The target is an MmcQ/YjbR family DNA-binding protein from Myroides.

Target sequence: MELDELYAYCNAKQQVISGFPFDEHLLTFRIGGKIFAMIAMHFWEAGNQNIILKCDPDLAIELREKYSSITHGYTMNKKHWNTIYLKGGFSTDQLMEWIDHSYDLVVATLPLKERLSLIK

Starting minibinder: YEEMVRSVKELVAKEKKKIAEAKAKGEEAEKAMAREAIRELKKMLAIVKYEYNNIDFSGPNGQIAQDMYEAGIYFLESYIAHYESLIQ

Computed backbone of the complex, before any changes:
């Protein structure tokens, strides 16, 4: 999955805002002001493509055990984030499901009014 | 968290400029400046991690601030990794 396709998939989700909060080397995707995906361009330029996604803590443990390409986040906050290396042994559809999971987790934290605005 | 974001952006911009200037002087100058940049970025990372661990994020807007701190840590680490690869 290429960066442009990943960008388009994340950005097509309802009410998503993408941005560069520091400089052009960190791309974030937000819903309701909260981040559900982060991409650091330095890793993509070096051929070590990854994306950082939020994950349910129990599922995160399972995924890290099942996939060597899924690790703790780069920060100290291991319970909120998984780092997913795109060269792993998983399908594009599987990656899309993990993006959906992160988005849904963040949406679940939004005020009821905001959640209702996402339902048509 | 706005002050943290500003401080991180200013440091990174400063270090990028210094490395670009050193590159014009040659590979050894570029690597020496990259080593200095790594030290400064690690100092900033330590400050940001300290703040992250000591801020109470349990407010109505706490998760937004928490996300920005976590993004800042990831951002700094990506730059440190970038410069470490440069000096190999």
């Amino acid at each position: 999955m290429e960066l442009d396709e990943l960008y388009a998939y994340c950005n097509a989700k309802q009410q998503v805002i993408s941005g560069f909060p520091f400089d052009e080397h960190l791309l974030t995707f937000r819903i309701g002001g909260k981040i559900f995906a982060m991409i650091a361009m330095h890793f993509w330029e070096a051929g070590n493509q990854n994306i950082i996604l939020k994950c349910d803590p129990d599922l995160a443990i399972e995924l890290r055990e099942k996939y060597s390409s899924i690790t703790h986040g780069y920060t100290m906050n291991k319970k909120h984030w998984n780092t997913i290396y795109l060269k792993g042994g998983f399908s594009t559809d599987q990656l899309m499901e993990w993006i959906d999971h992160s988005y849904d987790l963040v949406v679940a934290t939004l005020p009821l009014k905001e959640r209702l605005s996402l339902i048509k | 968290y706005e002050e943290m974001v500003r401080s991180v952006k200013e440091l990174v911009a400063k270090e990028k400029k210094k490395i670009a200037e050193a590159k014009a002087k040659g590979e050894e100058a570029e690597k020496a400046m990259a080593r200095e940049a790594i030290r400064e970025l690690k100092k900033m990372l330590a400050i940001v991690k300290y703040e992250y661990n000591n801020i109470d994020f349990s407010g109505p807007n706490g998760q937004i601030a928490q996300d920005m701190y976590e993004a800042g840590i990831y951002f700094l680490e990506s730059y440190i990794a970038h410069y470490e690869s440069l000096i190999q």

Every structure and binding outcome here comes from computation rather than experiment.

With G72I and F75V, both in helix 3, the binder's predicted affinity falls sharply from that of the starting design, which remains the template. Isoleucine leans on target F22, which glycine only grazed. Valine keeps the phenylalanine's contacts with target F22 and L26 but misses D23, and binder M4 and V8 lose hold of target F22. Added bulk at 72 may disturb the fit around that ring, though either mutation could contribute.

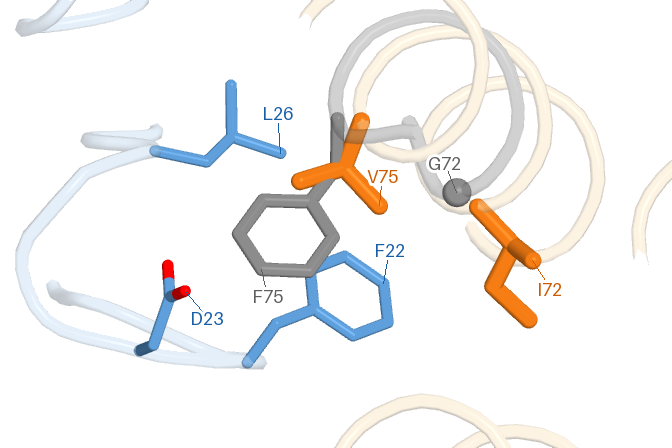
G72I and F75V near target F22, D23 and L26, with old side chains in gray, new ones in orange and target residues in blue. Here and below, any dashes link polar atoms that lie close in one sampled model; the text follows the consensus of the predictions, so the two can differ.

F75V alone is likely a setback. Valine again reaches target F22 and L26 but not D23, and binder Y74 loses its hydrogen bond to the backbone of target A40. A short, branched side chain probably covers this largely hydrophobic patch less well than a broad ring.

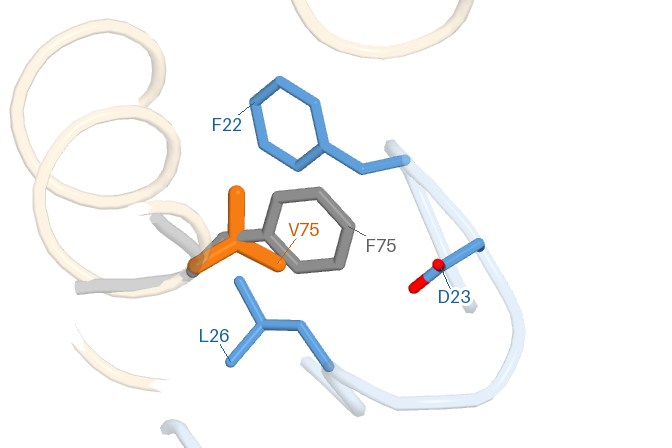
F75V beside target F22, D23 and L26.

With A71L and Y74G in helix 3, predicted binding goes down steeply. The binder's tyrosine nestled among target L26, M38, I39, A40, F43, I52 and Y74, hydrogen-bonding to N50 and the A40 backbone, and glycine replaces none of this. Leucine presses on target P21, F22, L26, T28, I35 and M38, where alanine made only light contact, but binder D67 loses its links to target I35 and K54. An emptied pocket and crowding are both plausible causes.

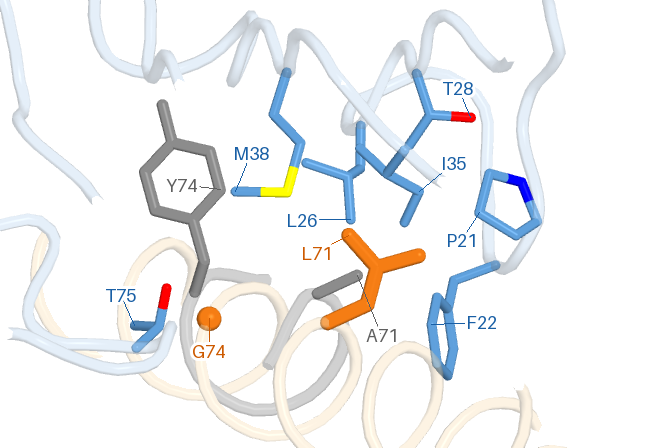
A71L and Y74G with target P21, F22, L26, T28, I35, M38 and T75.

After D67N and Y79F, also in helix 3, modelled affinity holds, and the template is kept. Asparagine preserves the hydrogen bond to the backbone of target I35 but, being neutral, gives up the salt bridge to target K54. Phenylalanine stays against target H25 and H42 while losing the tyrosine's hydrogen bonds to target D23 and H25. The charge at 67 and the hydroxyl at 79 seem dispensable, at least together.

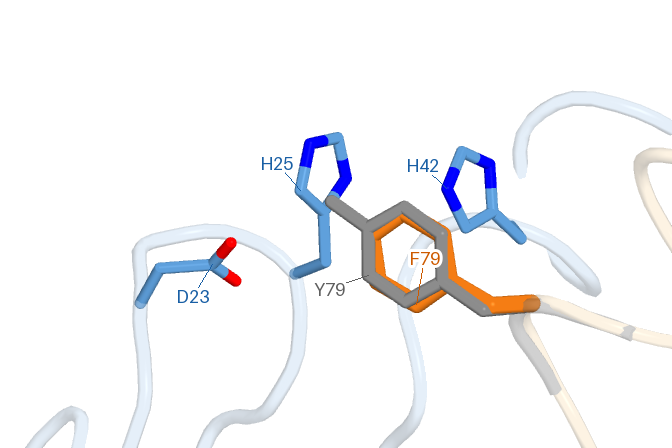
Y79F beside target D23, H25 and H42.

Carrying A71Y in helix 3, the binder is predicted to bind the target far less readily. Alanine sits just within reach of target F22, L26, I35 and M38, whereas tyrosine settles against I35 alone. Binder D67 loses its hydrogen bond to the target backbone, and binder M4 and Q63 part from target F22 and K34, respectively. The ring appears too large for the space: light contact need not mean there is room to grow.

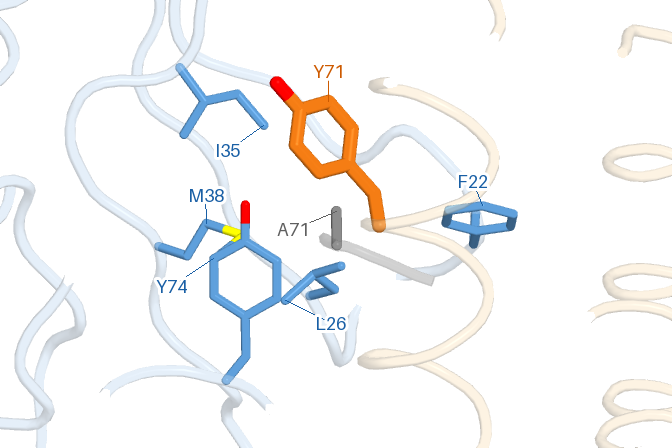
A71Y with target F22, L26, I35, M38 and Y74.

In computed binding, the Y79D variant is impaired. This helix 3 tyrosine rests against target D23, H25 and H42. Aspartate hydrogen-bonds to target H42, but it removes the ring and puts a negative charge near target D23. Since phenylalanine was tolerated, lost ring packing and charge repulsion are likelier causes than the missing hydroxyl.

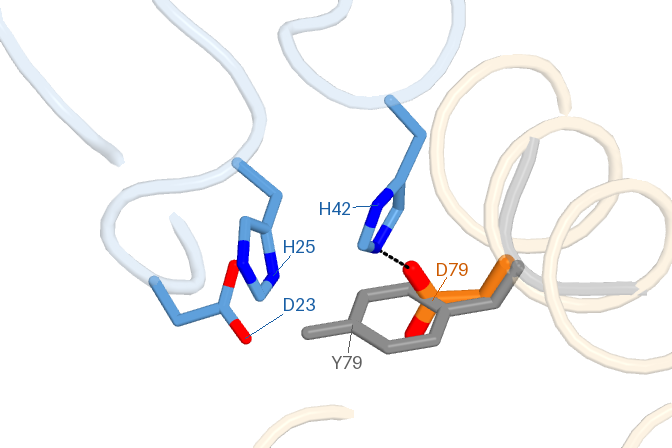
Y79D beside target D23, H25 and H42.

With A71F, the expected affinity of the binder for the target falls a long way. The ring meets target I35 and M38, but binder D67, a turn away on helix 3, loses both its hold on target I35 and its salt bridge to target K54. The resemblance to A71Y points to bulk as the trouble, with or without a hydroxyl.

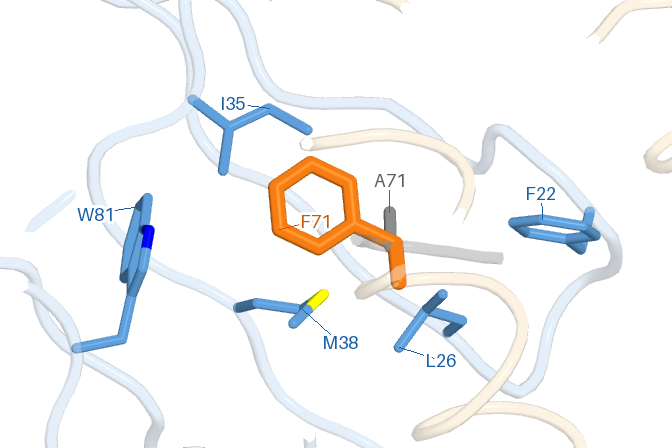
A71F with target F22, L26, I35, M38 and W81.

Pairing K9M in helix 1 with A71S in helix 3 is likely a wash, and neither is carried forward. Methionine, long and flexible like lysine, still lies against target F22. Serine skims the same target residues as alanine, consistent with position 71 needing to stay small. Elsewhere, binder M68 leaves target F22 and binder A81 meets target F43.

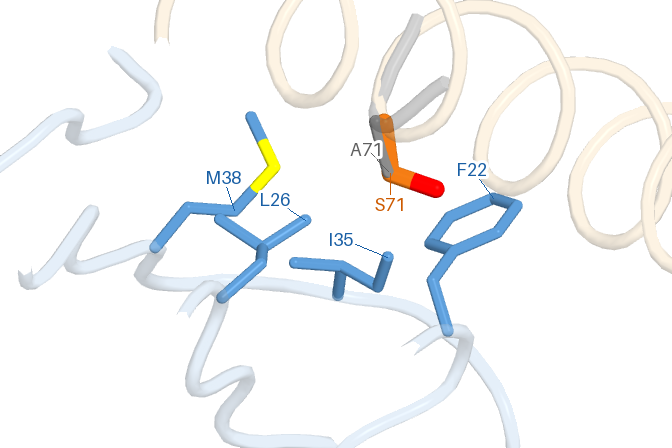
A71S with target F22, L26, I35 and M38.

When Q66V is made in helix 3, predicted binding stays put, as does the template. Glutamine only brushes target N77, and valine has no lasting contact with the target, so this peripheral position seems to contribute little.

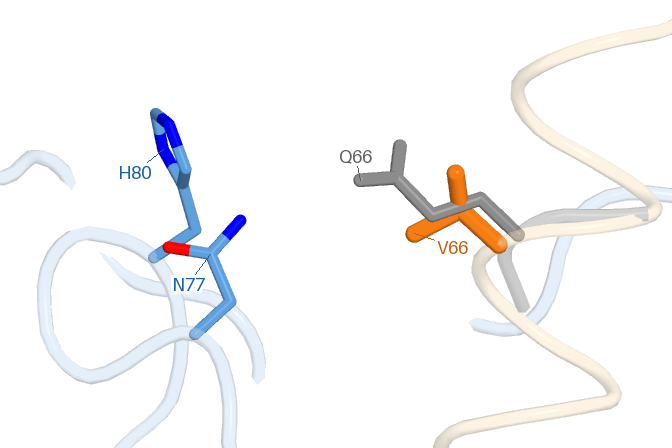
Q66V near target N77 and H80.

With S78T in helix 3, computed affinity holds, and the mutation is not retained. Threonine's extra methyl group extends the contact from target F43 to A40, and binder E77 gains a hydrogen bond to target T75. Meanwhile, binder E70 no longer rests on target W81, and binder Y74 loses its bond to the target A40 backbone. The gains and losses may cancel.

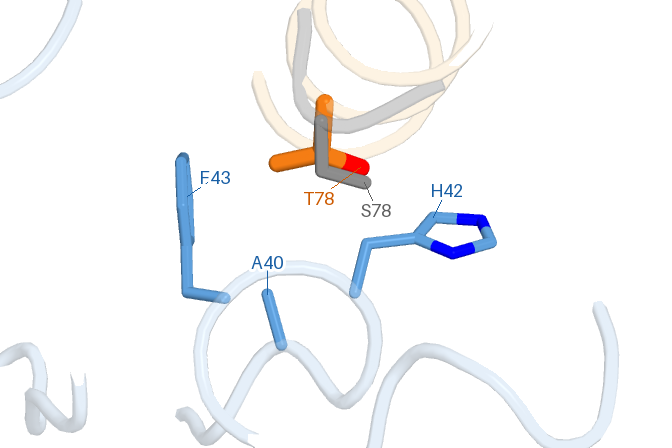
S78T beside target A40, H42 and F43.

Given K9Y in helix 1, the binder is expected to bind the target less readily. Tyrosine lies against target F22 as lysine did, while binder E70 and Y74 lose the same interactions as with S78T. That variant was neutral, so the contacts do not clearly explain this decline.

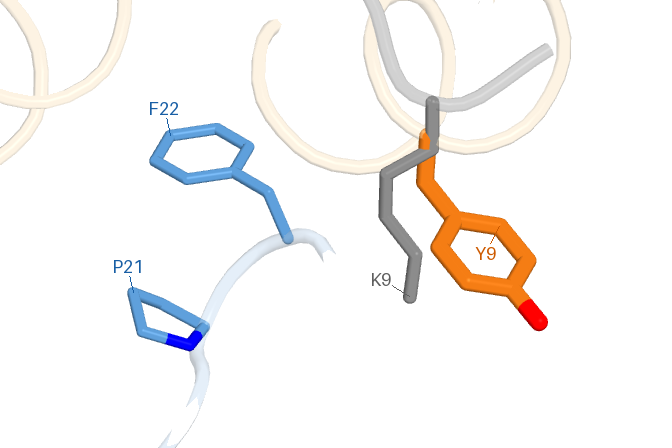
K9Y beside target P21 and F22.

In modelled binding, the F75A variant is impaired. Alanine at this helix 3 site keeps target F22 but cannot reach D23 or L26, and binder M4 slips off target F22. New contacts from binder V12 to target D23 and binder A71 to target F22 apparently cannot replace the ring, in line with the valine result.

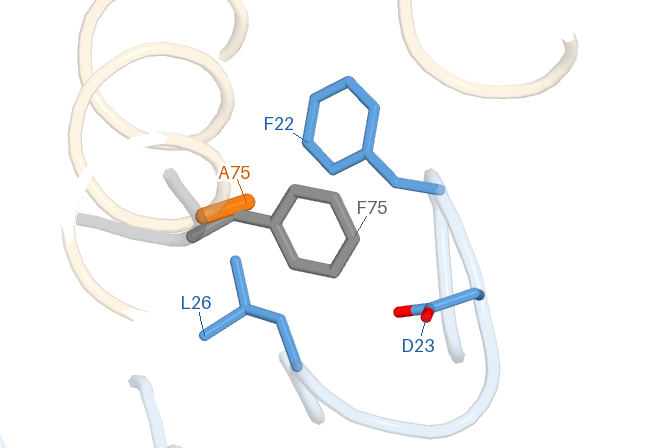
F75A beside target F22, D23 and L26.

With A71E in helix 3, the binder's predicted affinity falls. Glutamate forms a salt bridge with target R30 and leans on target I35, which alanine only skimmed. As with phenylalanine here, binder D67 loses its interactions with target I35 and K54. An attractive new charge pair can fail to pay for the contacts it displaces, and that seems to be the case here.

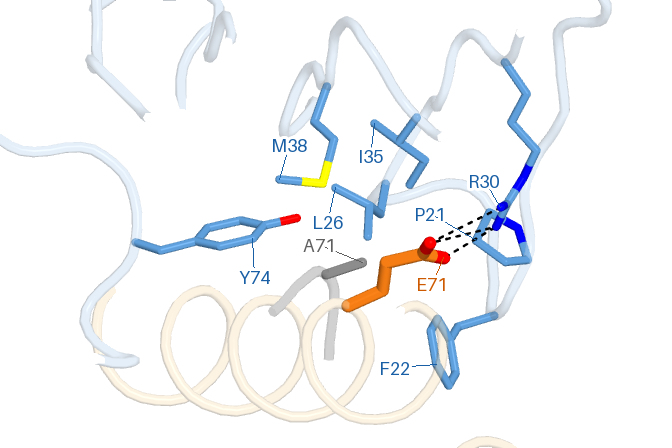
A71E with target residues including F22, L26, R30, I35 and M38.

E27P in helix 2 together with E77Q in helix 3 is likely an improvement, and this variant becomes the template. Glutamine keeps the glutamate's contact with target Y74 and adds a hydrogen bond to that residue's backbone. An amide can donate a hydrogen bond, which a charged carboxylate cannot. Binder position 27 has no persistent target contact before or after, so any effect of proline is presumably indirect. The new bond is a plausible explanation, but neither mutation is tested alone.

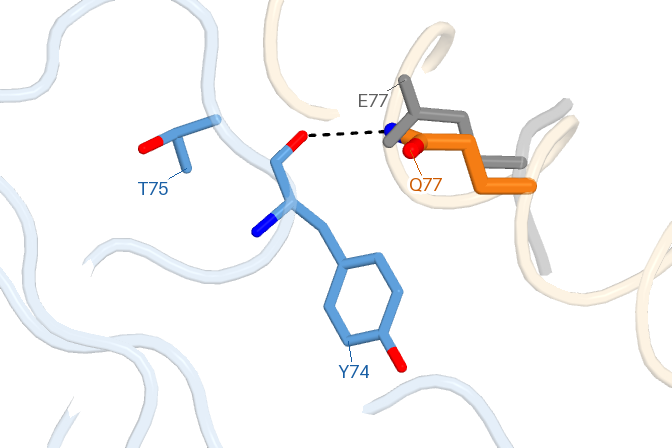
E77Q beside target Y74 and T75.

When F75V is made on this new template, predicted binding goes down sharply. Valine again keeps target F22 and L26 and loses D23. Its helix 3 neighbour, binder Y74, loses contact with target I39 and the bond to the target A40 backbone. The apparent need for a large side chain at 75 persists in the new background.

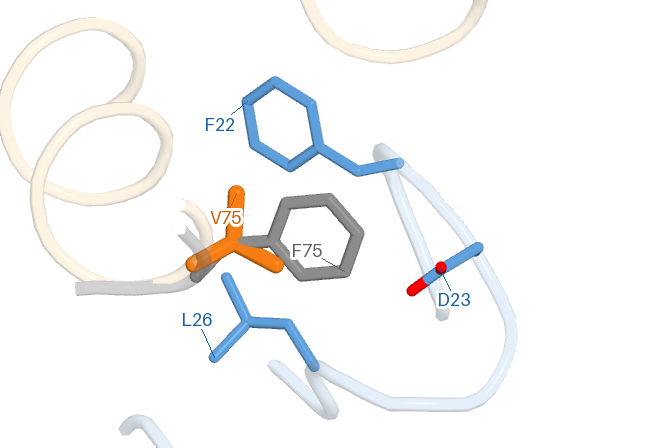
F75V with target F22, D23 and L26.

As a result of Y1P, in the loop at the binder's N-terminus, predicted affinity increases. The mutation joins E27P and E77Q in the template. Neither tyrosine nor proline makes sustained contact with the target. Binder A81 gains a contact with target F43, but that also appeared in neutral and poorer variants, so the contacts leave this gain unexplained.

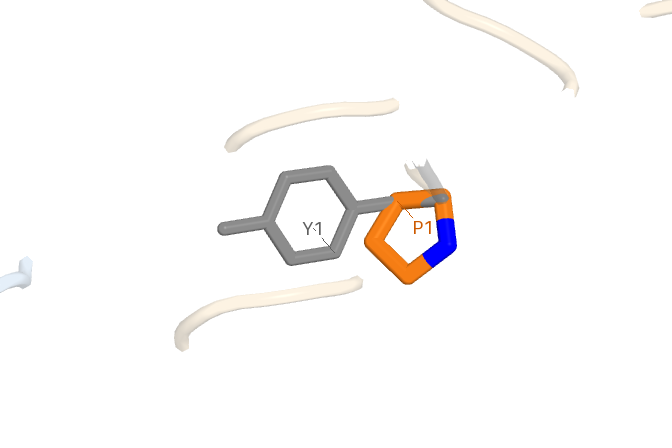
Y1P, with no target residue close enough to be drawn.

Bearing A71I and Y79L in helix 3, the binder is predicted to bind far less readily than the template. Isoleucine rests on target I35, while leucine keeps target H25 but loses the tyrosine's contacts with D23 and H42. Binder M4, K49 and Q63 also come away from target F22, M76 and K34, respectively. Crowding at 71 and loss of the ring at 79 both fit earlier variants, and their shares cannot be separated.

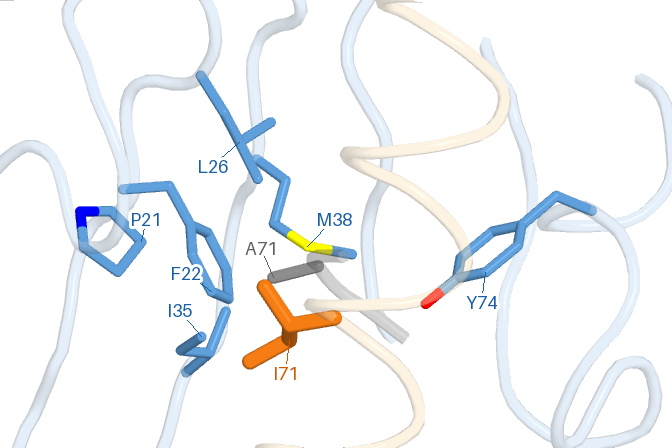
A71I with target P21, F22, L26, I35, M38 and Y74.

In predicted binding, the variant with M4F and K9Y in helix 1 is impaired. Both new rings touch target F22, as methionine and lysine did, and binder Q77 loses its hydrogen bond to the backbone of target Y74. K9Y was already unfavorable alone on an earlier template, so the effect of M4F remains uncertain.

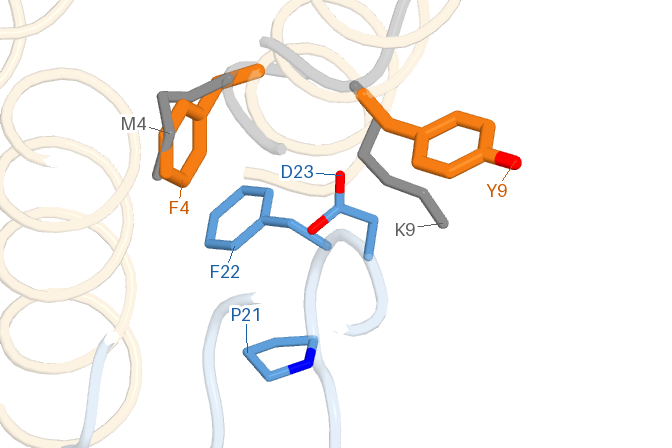
M4F and K9Y near target P21, F22 and D23.

The best design overall carries Y1P, E27P and E77Q. It is predicted to bind far better than the starting design, and its interface is modelled with confidence.

Final sequence: PEEMVRSVKELVAKEKKKIAEAKAKGPEAEKAMAREAIRELKKMLAIVKYEYNNIDFSGPNGQIAQDMYEAGIYFLQSYIAHYESLIQ

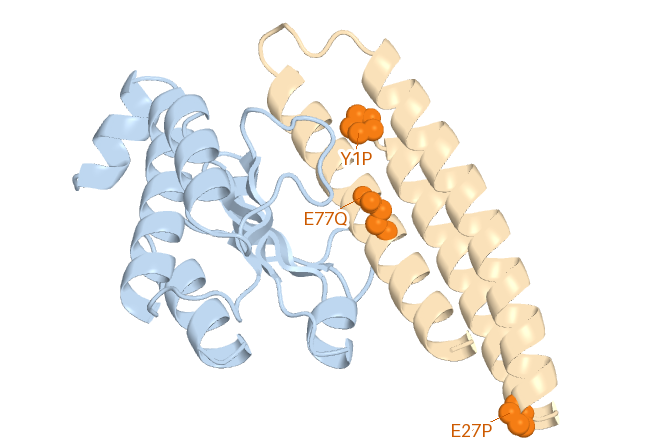
The final complex, with the target in pale blue, the binder in pale orange and the side chains that differ from the start as orange spheres.

The predictions favor a binder whose helix 3 carries the interface, with aromatic side chains at 74, 75 and 79. Binder Y74 fills a hydrophobic pocket and hydrogen-bonds to target N50 and the A40 backbone, although it is never mutated alone. Binder F75 covers target F22 and L26, and a ring at 79 lies against target H25 and H42. Polar groups that engage the target backbone complete this face: aspartate or asparagine at 67 for target I35, and glutamine at 77, adopted alongside E27P, for target Y74. From helix 1, binder M4, V5, V8 and K9 surround target F22 with aliphatic chains, while binder K16 pairs with target D23 and E24. The prolines at binder positions 1 and 27 belong to the favored design but have no direct role in the interface.

The predictions also favor keeping binder position 71 as small as alanine or serine. They weigh against larger residues there, even ones that add contacts, and against shrinking binder F75, placing tyrosine at 9, or putting a negative charge at 79 beside target D23.